# Mutating an antibody Fv against a RelE/ParE family toxin

The target is a type II toxin-antitoxin system RelE/ParE family toxin from Pseudomonadota.

Target sequence: MNEIVWHNRARKQMKKIPNQYREAIFNDIDRLATFPQCVSLDLKELKNHRYDYRLRVGRYRIMFDFDDGIKIIEIQEVKKRDERTY

Starting heavy (HC) and light (LC) chains, each numbered sequentially: VH: EVQLVESGGGLVQPGGSLRLSCAASGFDFDDYPMNWVRQAPGKGLEWVSYILTSNSKTYYADSVKGRFTISRDNAKNSLYLQMNSLRAEDTAVYYCARLTPLTPGDEDPDNDRYWGQGTLVTVSS VL: DIVMTQSPLSLPVTPGEPASISCRSSQSLVTSFGITMMDWYLQKPGQSPQLLIYLGSNRLSGVPDRFSGSGSGTDFTLKISRVEAEDVGVYYCMQSLGYLTFGQGTRLEIK

Backbone model:
Amino acid sequence: MNEIVWHNRARKQMKKIPNQYREAIFNDIDRLATFPQCVSLDLKELKNHRYDYRLRVGRYRIMFDFDDGIKIIEIQEVKKRDERTY
Amino acid sequence: EVQLVESGGGLVQPGGSLRLSCAASGFDFDDYPMNWVRQAPGKGLEWVSYILTSNSKTYYADSVKGRFTISRDNAKNSLYLQMNSLRAEDTAVYYCARLTPLTPGDEDPDNDRYWGQGTLVTVSS
Amino acid sequence: DIVMTQSPLSLPVTPGEPASISCRSSQSLVTSFGITMMDWYLQKPGQSPQLLIYLGSNRLSGVPDRFSGSGSGTDFTLKISRVEAEDVGVYYCMQSLGYLTFGQGTRLEIK
Repeated sequence: MNEIVWHNRARKQMKKIPNQYREAIFNDIDRLATFPQCVSLDLKELKNHRYDYRLRVGRYRIMFDFDDGIKIIEIQEVKKRDERTY
Repeated sequence: EVQLVESGGGLVQPGGSLRLSCAASGFDFDDYPMNWVRQAPGKGLEWVSYILTSNSKTYYADSVKGRFTISRDNAKNSLYLQMNSLRAEDTAVYYCARLTPLTPGDEDPDNDRYWGQGTLVTVSS
Repeated sequence: DIVMTQSPLSLPVTPGEPASISCRSSQSLVTSFGITMMDWYLQKPGQSPQLLIYLGSNRLSGVPDRFSGSGSGTDFTLKISRVEAEDVGVYYCMQSLGYLTFGQGTRLEIK
């Protein structure tokens, strides 16, 4: 089971998110504790990037790193998707 | 239009091998995890395998571990299932599926779920 | 693995009458954030599965409002208020909390 830790930047970003979207984001982040058994998440591996993974939750993207050796997931950023891609 | 088209099914003897393909179109294939789900004749659905967005992260149902290998070629928008040491109980229609979750109140039209039409694998003497 | 158990396995229904399908999981599918990690699918004769209800009770766009999902914890129900001929097929519940697992299916038929 993975431990979820939050970078201060990501915690601050979450506070700016309207309350109606926060539950879904927290729910999907919490499910990373059972990675890889959480196969139903909208995950993408990032190549040549400062972060390891991107998780999508509706209009939001969560960037995180995973250290498999010590079973730690660090939530690095929570950003809104560019509205123009719709 | 999103399409998933499976191919490569057929009749094979127990102990034999078969490689299934799934051609994806109408979406950015390398952005999405992919699944194989199978359905034995007259039976229910059984999840078989999952691959993240590269060949580095693959997962399998216990019933197929060590015998099946999921892979993808993102340049060809293609998903594969290599099936070795086939058994009679592997007889099924095999579906290629994109099963991206939906978020209530924040649904993304690009994240709909899609299933192919399936390809039949028959393992028989 | 999380076991999903459906009942009934066969459901003959007169057109216009209600139908109810139960699904039970071997462990709770409700997260600490109150989100139910369970979906309902319909597989019509000769077709691939199609999503009807996601995360317990949310109808997919285009699914008629005669379909409703409910339940909590380990007990879930799909209801059809008035069955129509196009509703014929096999209904599956699927949990997405862990590795995906499906119920055995409920075959709905017009009698």

Every structure and binding effect described here is predicted by computation, not measured.

## LC serine 96 to alanine and tyrosine 99 to tryptophan

Does this pair weaken or strengthen the predicted grip on the target?

It weakens it, so the starting design remains the reference, the best so far. LC Ala96 keeps the backbone hydrogen bonds to target Arg31 and Ser40, and LC Trp99 additionally reaches Pro36. The cost may lie elsewhere: HC Asn111 loses its hydrogen bonds to target Asp42 and Arg56.

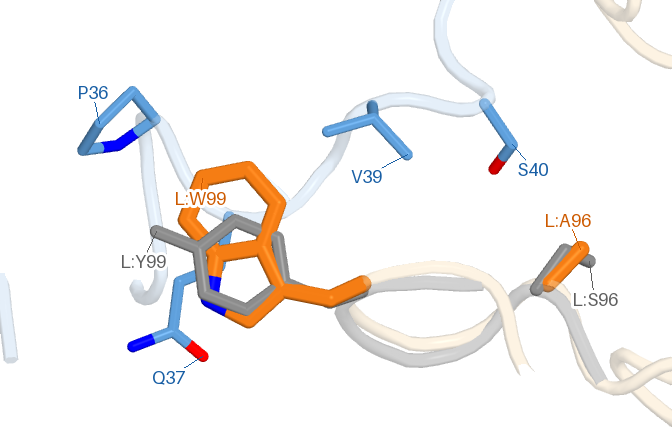
LC Ala96 and Trp99 near target Pro36, Gln37, Val39 and Ser40, with old side chains gray, new ones orange and target residues blue. These views use one predicted model apiece and draw its polar contacts as dashes; the text goes by what most predictions agree on, which may be fewer bonds.

## HC threonine 53 to asparagine, glycine 105 to tyrosine and aspartate 106 to asparagine; LC methionine 37 to tryptophan

Do these mutations leave predicted affinity intact?

No, it drops sharply. HC Asn106 gives up the salt bridge to target Arg59, and hydrogen bonding to Glu45 thins around HC Asn53. HC Tyr105 meets target Ala24, while LC Trp37 still touches Arg31. No single mutation can be blamed.

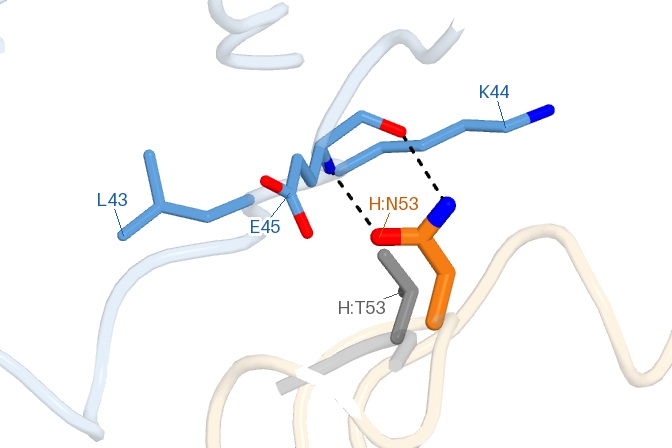
HC Asn53 beside target Leu43, Lys44 and Glu45.

## HC leucine 52 to arginine, serine 54 to tyrosine and threonine 103 to phenylalanine; LC phenylalanine 33 to tyrosine

Does this set do anything to predicted binding?

Yes, it weakens it greatly, and the mutant cannot be placed reliably. Larger side chains may crowd the former contacts around target Leu43, Glu45, Gly58 and Phe26.

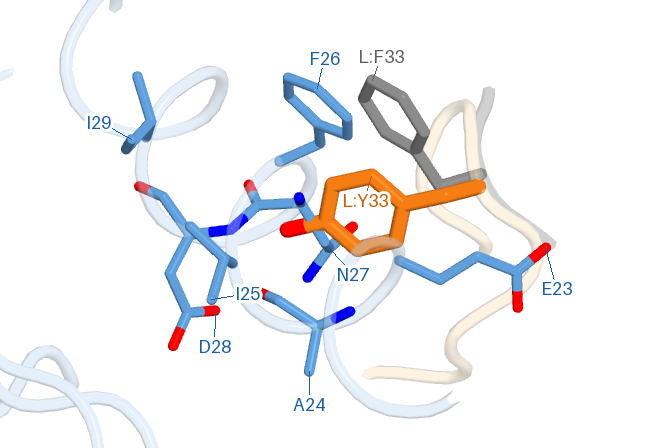
LC Tyr33, overlaid on the reference pose, near target Phe26 and Asn27.

## HC serine 54 to threonine

Is this mutant predicted to bind worse than the reference?

No, they are comparable, and serine stays. Threonine keeps the hydroxyl and the hydrogen bonds to target Glu45; its extra packing there brings no evident gain.

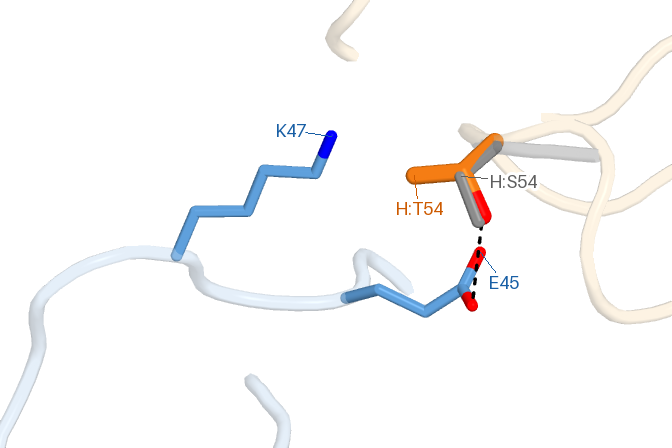
HC Thr54 beside target Glu45 and Lys47.

## HC tyrosine 32 to lysine, tyrosine 50 to arginine and tyrosine 59 to arginine; LC leucine 97 to phenylalanine

What happens to predicted affinity with these mutations?

It falls steeply. HC Lys32 pairs with target Asp42 but puts positive charge near Arg56. HC Arg50 and Arg59 lie against the uncharged target loop from Pro36 to Val39, perhaps costly places for charge. LC Phe97, like leucine, only grazes target Arg31.

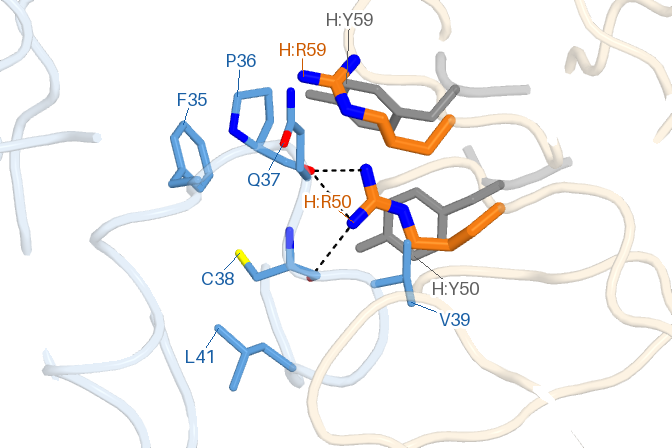
HC Arg50 and Arg59 near target Pro36, Gln37, Cys38 and Val39.

## LC isoleucine 35 to valine

Does valine weaken or strengthen the modelled grip?

Neither, and the reference stands. The shorter side chain still rests on target Asn27.

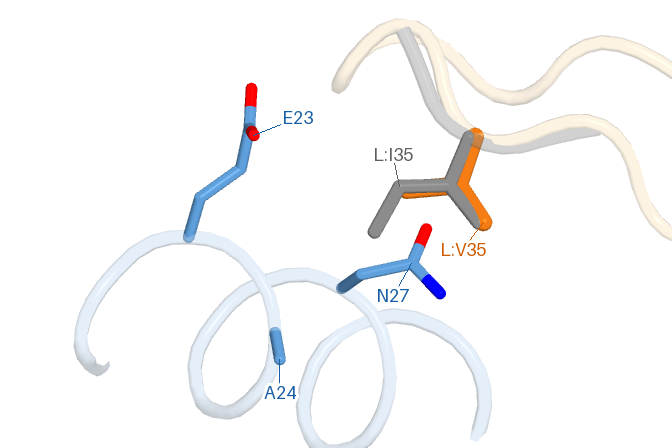
LC Val35 near target Glu23, Ala24 and Asn27.

## LC isoleucine 35 to phenylalanine

Does phenylalanine leave predicted affinity intact?

It actually increases it, and this mutant becomes the reference. The ring keeps target Asn27 and extends to Glu23 and Ala24, probably covering helix surface that isoleucine and valine cannot reach.

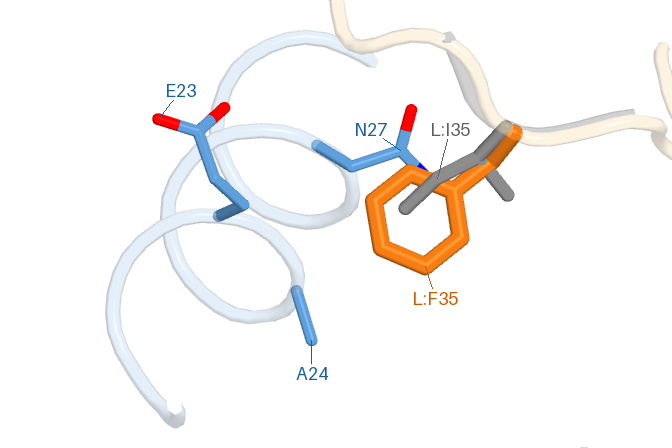
LC Phe35 near target Glu23, Ala24 and Asn27.

## HC threonine 53 to isoleucine; LC phenylalanine 33 to leucine

Does this pair affect predicted binding at all?

Yes, it weakens it severely, leaving no trustworthy pose. HC Ile53 lacks the hydroxyl that can bond to target Glu45, and LC Leu33 lacks the ring that covered target Phe26, Asn27 and Asp30. Either loss could matter.

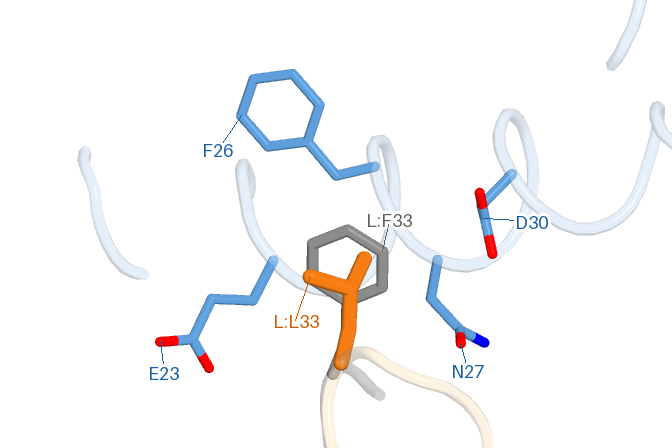
LC Leu33 with target Phe26, Asn27 and Asp30.

## HC leucine 52 to tyrosine

Is this mutant a worse binder than the reference in the model?

Yes, worse. Tyrosine adds target Phe35 and Pro36 to leucine's contacts with Leu43 and Glu45. However, HC Thr53 loses a backbone hydrogen bond to Glu45, and HC Asn111 its bond to target Arg56. The rigid ring may displace its neighbours.

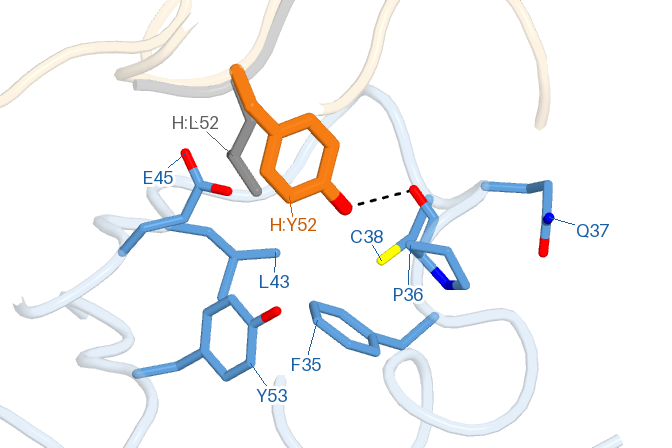
HC Tyr52 among target Phe35, Pro36, Leu43 and Glu45.

## HC serine 54 to phenylalanine and aspartate 106 to threonine

What happens to computed affinity with this pair?

It falls a long way. HC Phe54 packs against target Glu45 and Lys47 but cannot make serine's side-chain hydrogen bond. HC Thr106 keeps target Tyr21 while losing Gly58 and Arg59. Both sites give up polar contacts, so their shares are unclear.

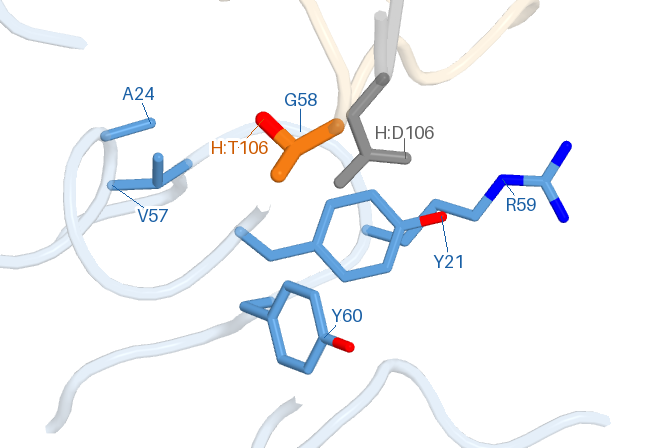
HC Thr106 near target Tyr21, Gly58 and Arg59.

## HC tyrosine 32 to arginine, tyrosine 59 to arginine and proline 101 to valine; LC phenylalanine 33 to isoleucine

Do these mutations loosen or tighten the predicted grip?

Neither, and none is kept. HC Arg32 pairs with target Asp42, perhaps offsetting repulsion from Arg56, while HC Arg59 retains target Pro36. HC Val101, unlike proline, has a backbone NH, and bonds with target Ser40. LC Ile33 trades target Asp30 for Glu23.

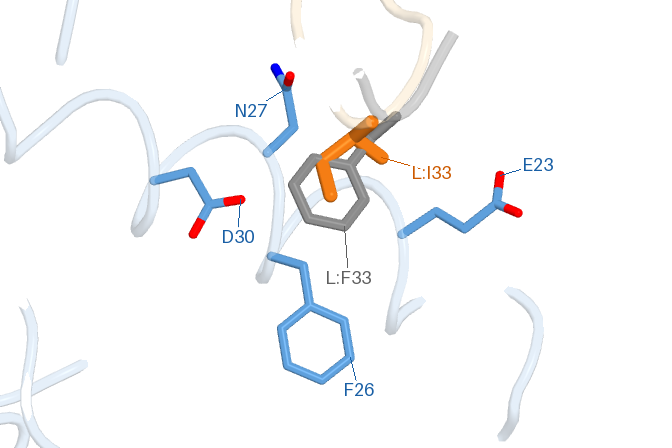
LC Ile33 near target Glu23, Phe26, Asn27 and Asp30.

## LC methionine 37 to tryptophan

Does tryptophan alone leave predicted affinity intact?

No, it drops sharply. The ring adds target Asn27, Asp28 and Leu41 to methionine's contact with Arg31, but LC Thr31 stops packing against Asn27 and HC Asp31 against target Lys44. Its bulk probably shifts the interface, and may have hurt the earlier combination too.

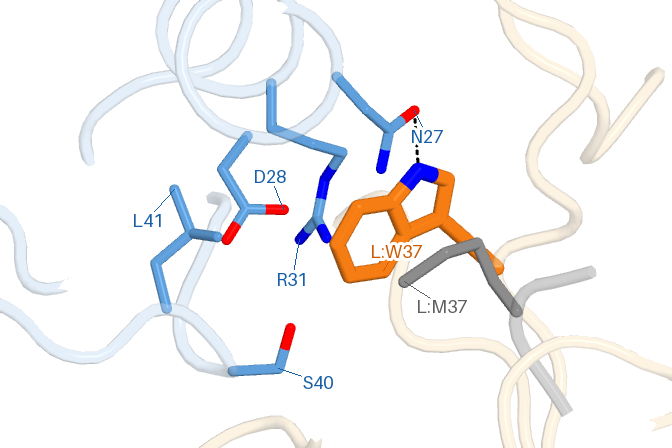
LC Trp37 among target Asn27, Asp28, Arg31 and Leu41.

## HC lysine 57 to tyrosine; LC tyrosine 99 to phenylalanine

Does this pair do anything to modelled binding?

Yes, it strengthens it, and both enter the reference. HC Lys57 hardly reached the target, whereas tyrosine lies against Pro36, Glu45 and Tyr53 and hydrogen-bonds to the last. LC Phe99 keeps target Gln37 and Val39. The new HC contacts are a plausible cause, though neither mutation is tested alone.

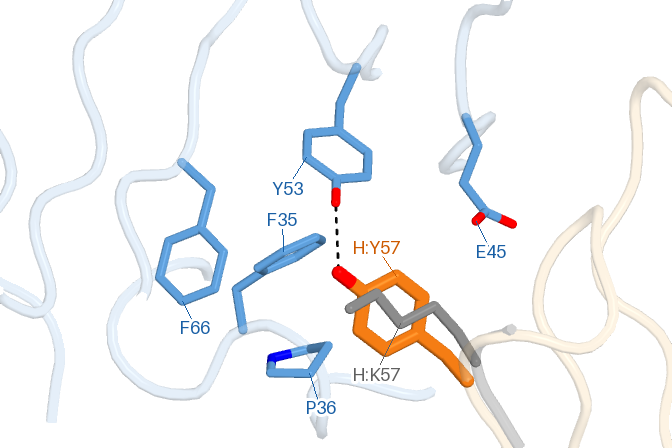
HC Tyr57 near target Pro36, Glu45 and Tyr53.

## HC leucine 52 to lysine and asparagine 111 to aspartate

Is this mutant expected to bind worse than the reference?

Yes, far worse, with no dependable pose. HC Lys52 brings charge to a contact with hydrophobic target Leu43, and HC Asp111 could repel target Asp42, asparagine's former hydrogen-bond partner.

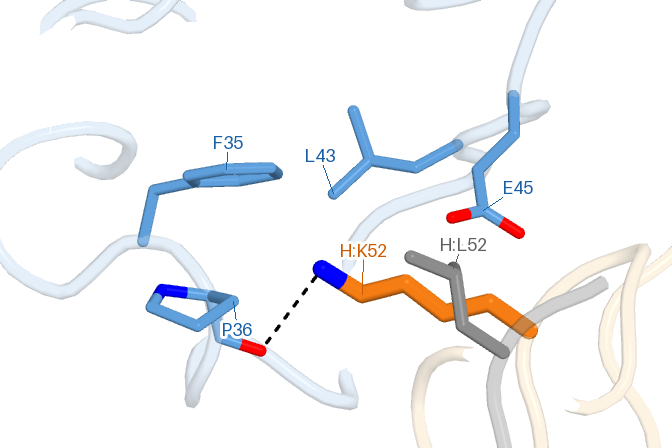
HC Lys52 with target Phe35, Pro36, Leu43 and Glu45.

## HC tyrosine 32 to phenylalanine, leucine 52 to methionine, serine 56 to arginine and proline 101 to glutamine

What happens to predicted affinity with this set?

It rises, and all four join the reference. HC Met52 reaches target Phe35 and Pro36 as tyrosine did, but its flexibility may let HC Thr53 keep its bonds. HC Gln101 hydrogen-bonds to target Asp28, Arg31 and the Ser40 backbone. HC Phe32 loses a hydrogen bond but stays against target Arg56, while HC Arg56 only skims the surface. The credit cannot be divided.

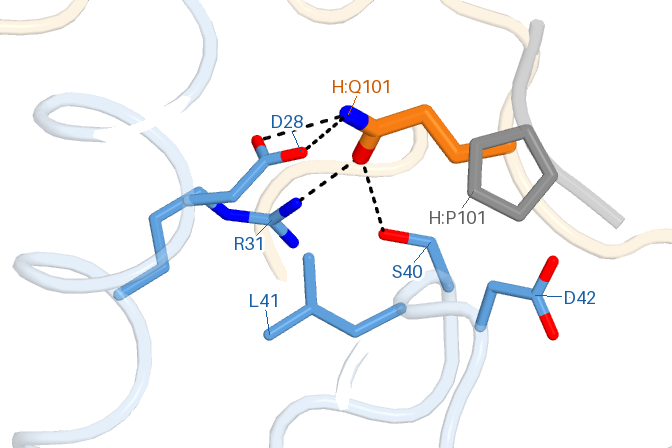
HC Gln101 near target Asp28, Arg31 and Ser40.

## HC aspartate 106 to tyrosine

Does tyrosine weaken or strengthen the computed grip?

Neither, so aspartate stays. The salt bridge to target Arg59 goes, but the ring covers Gly58 and Arg59 and hydrogen-bonds to Arg81. The bridge thus seems replaceable when other contacts compensate, which the earlier asparagine and threonine did not supply.

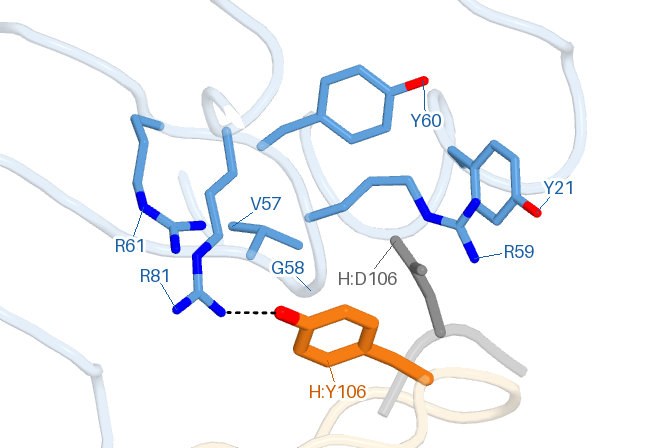
HC Tyr106 near target Gly58, Arg59 and Arg81.

## HC tyrosine 50 to tryptophan; LC serine 96 to threonine

Does this pair leave predicted affinity intact?

Yes, and the reference is unchanged. HC Trp50 adds a hydrogen bond to the backbone of target Val39, though HC Tyr59 loses that residue. LC Thr96 keeps the bonds to target Arg31 and Ser40, which use its backbone.

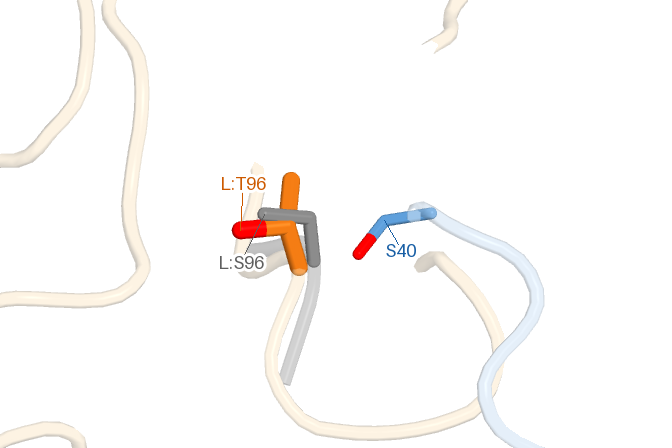
LC Thr96 beside target Ser40.

## What the target wants

The best design carries HC Phe32, Met52, Arg56, Tyr57 and Gln101 with LC Phe35 and Phe99. It is predicted to bind far better than the start, with a confidently modelled interface.

Final sequences: VH: EVQLVESGGGLVQPGGSLRLSCAASGFDFDDFPMNWVRQAPGKGLEWVSYIMTSNRYTYYADSVKGRFTISRDNAKNSLYLQMNSLRAEDTAVYYCARLTQLTPGDEDPDNDRYWGQGTLVTVSS VL: DIVMTQSPLSLPVTPGEPASISCRSSQSLVTSFGFTMMDWYLQKPGQSPQLLIYLGSNRLSGVPDRFSGSGSGTDFTLKISRVEAEDVGVYYCMQSLGFLTFGQGTRLEIK

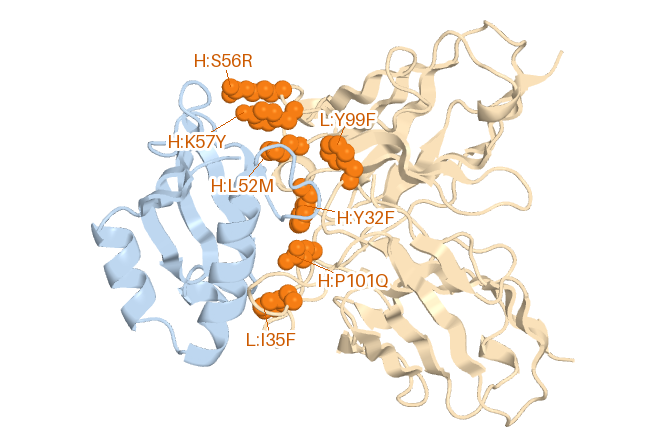
The final complex, target pale blue and binder pale orange, with mutated side chains as orange spheres.

The predictions favor an aromatic ring at LC 35 against the target helix at Glu23, Ala24 and Asn27, the only gain traced to a single mutation. Around target Phe35, Pro36, Leu43 and Tyr53, they favor a flexible hydrophobic side chain at HC 52 and tyrosine at HC 57, with aromatics at HC 50 and LC 99 over Val39.

On the polar surface, they favor small hydroxyl side chains at HC 53 and 54 for target Glu45, glutamine at HC 101 for Asp28 and Arg31, and asparagine at HC 111 for Asp42. Aspartates at HC 31, 106 and 108 complement the target's basic residues, although tyrosine also serves at HC 106.

Avoid tryptophan at LC 37 and tyrosine at HC 52, where predicted binding weakens despite added contacts. Positive charge at HC 52 and loss of the HC 53 or 54 hydroxyl also look risky, though that evidence comes only from combined mutations.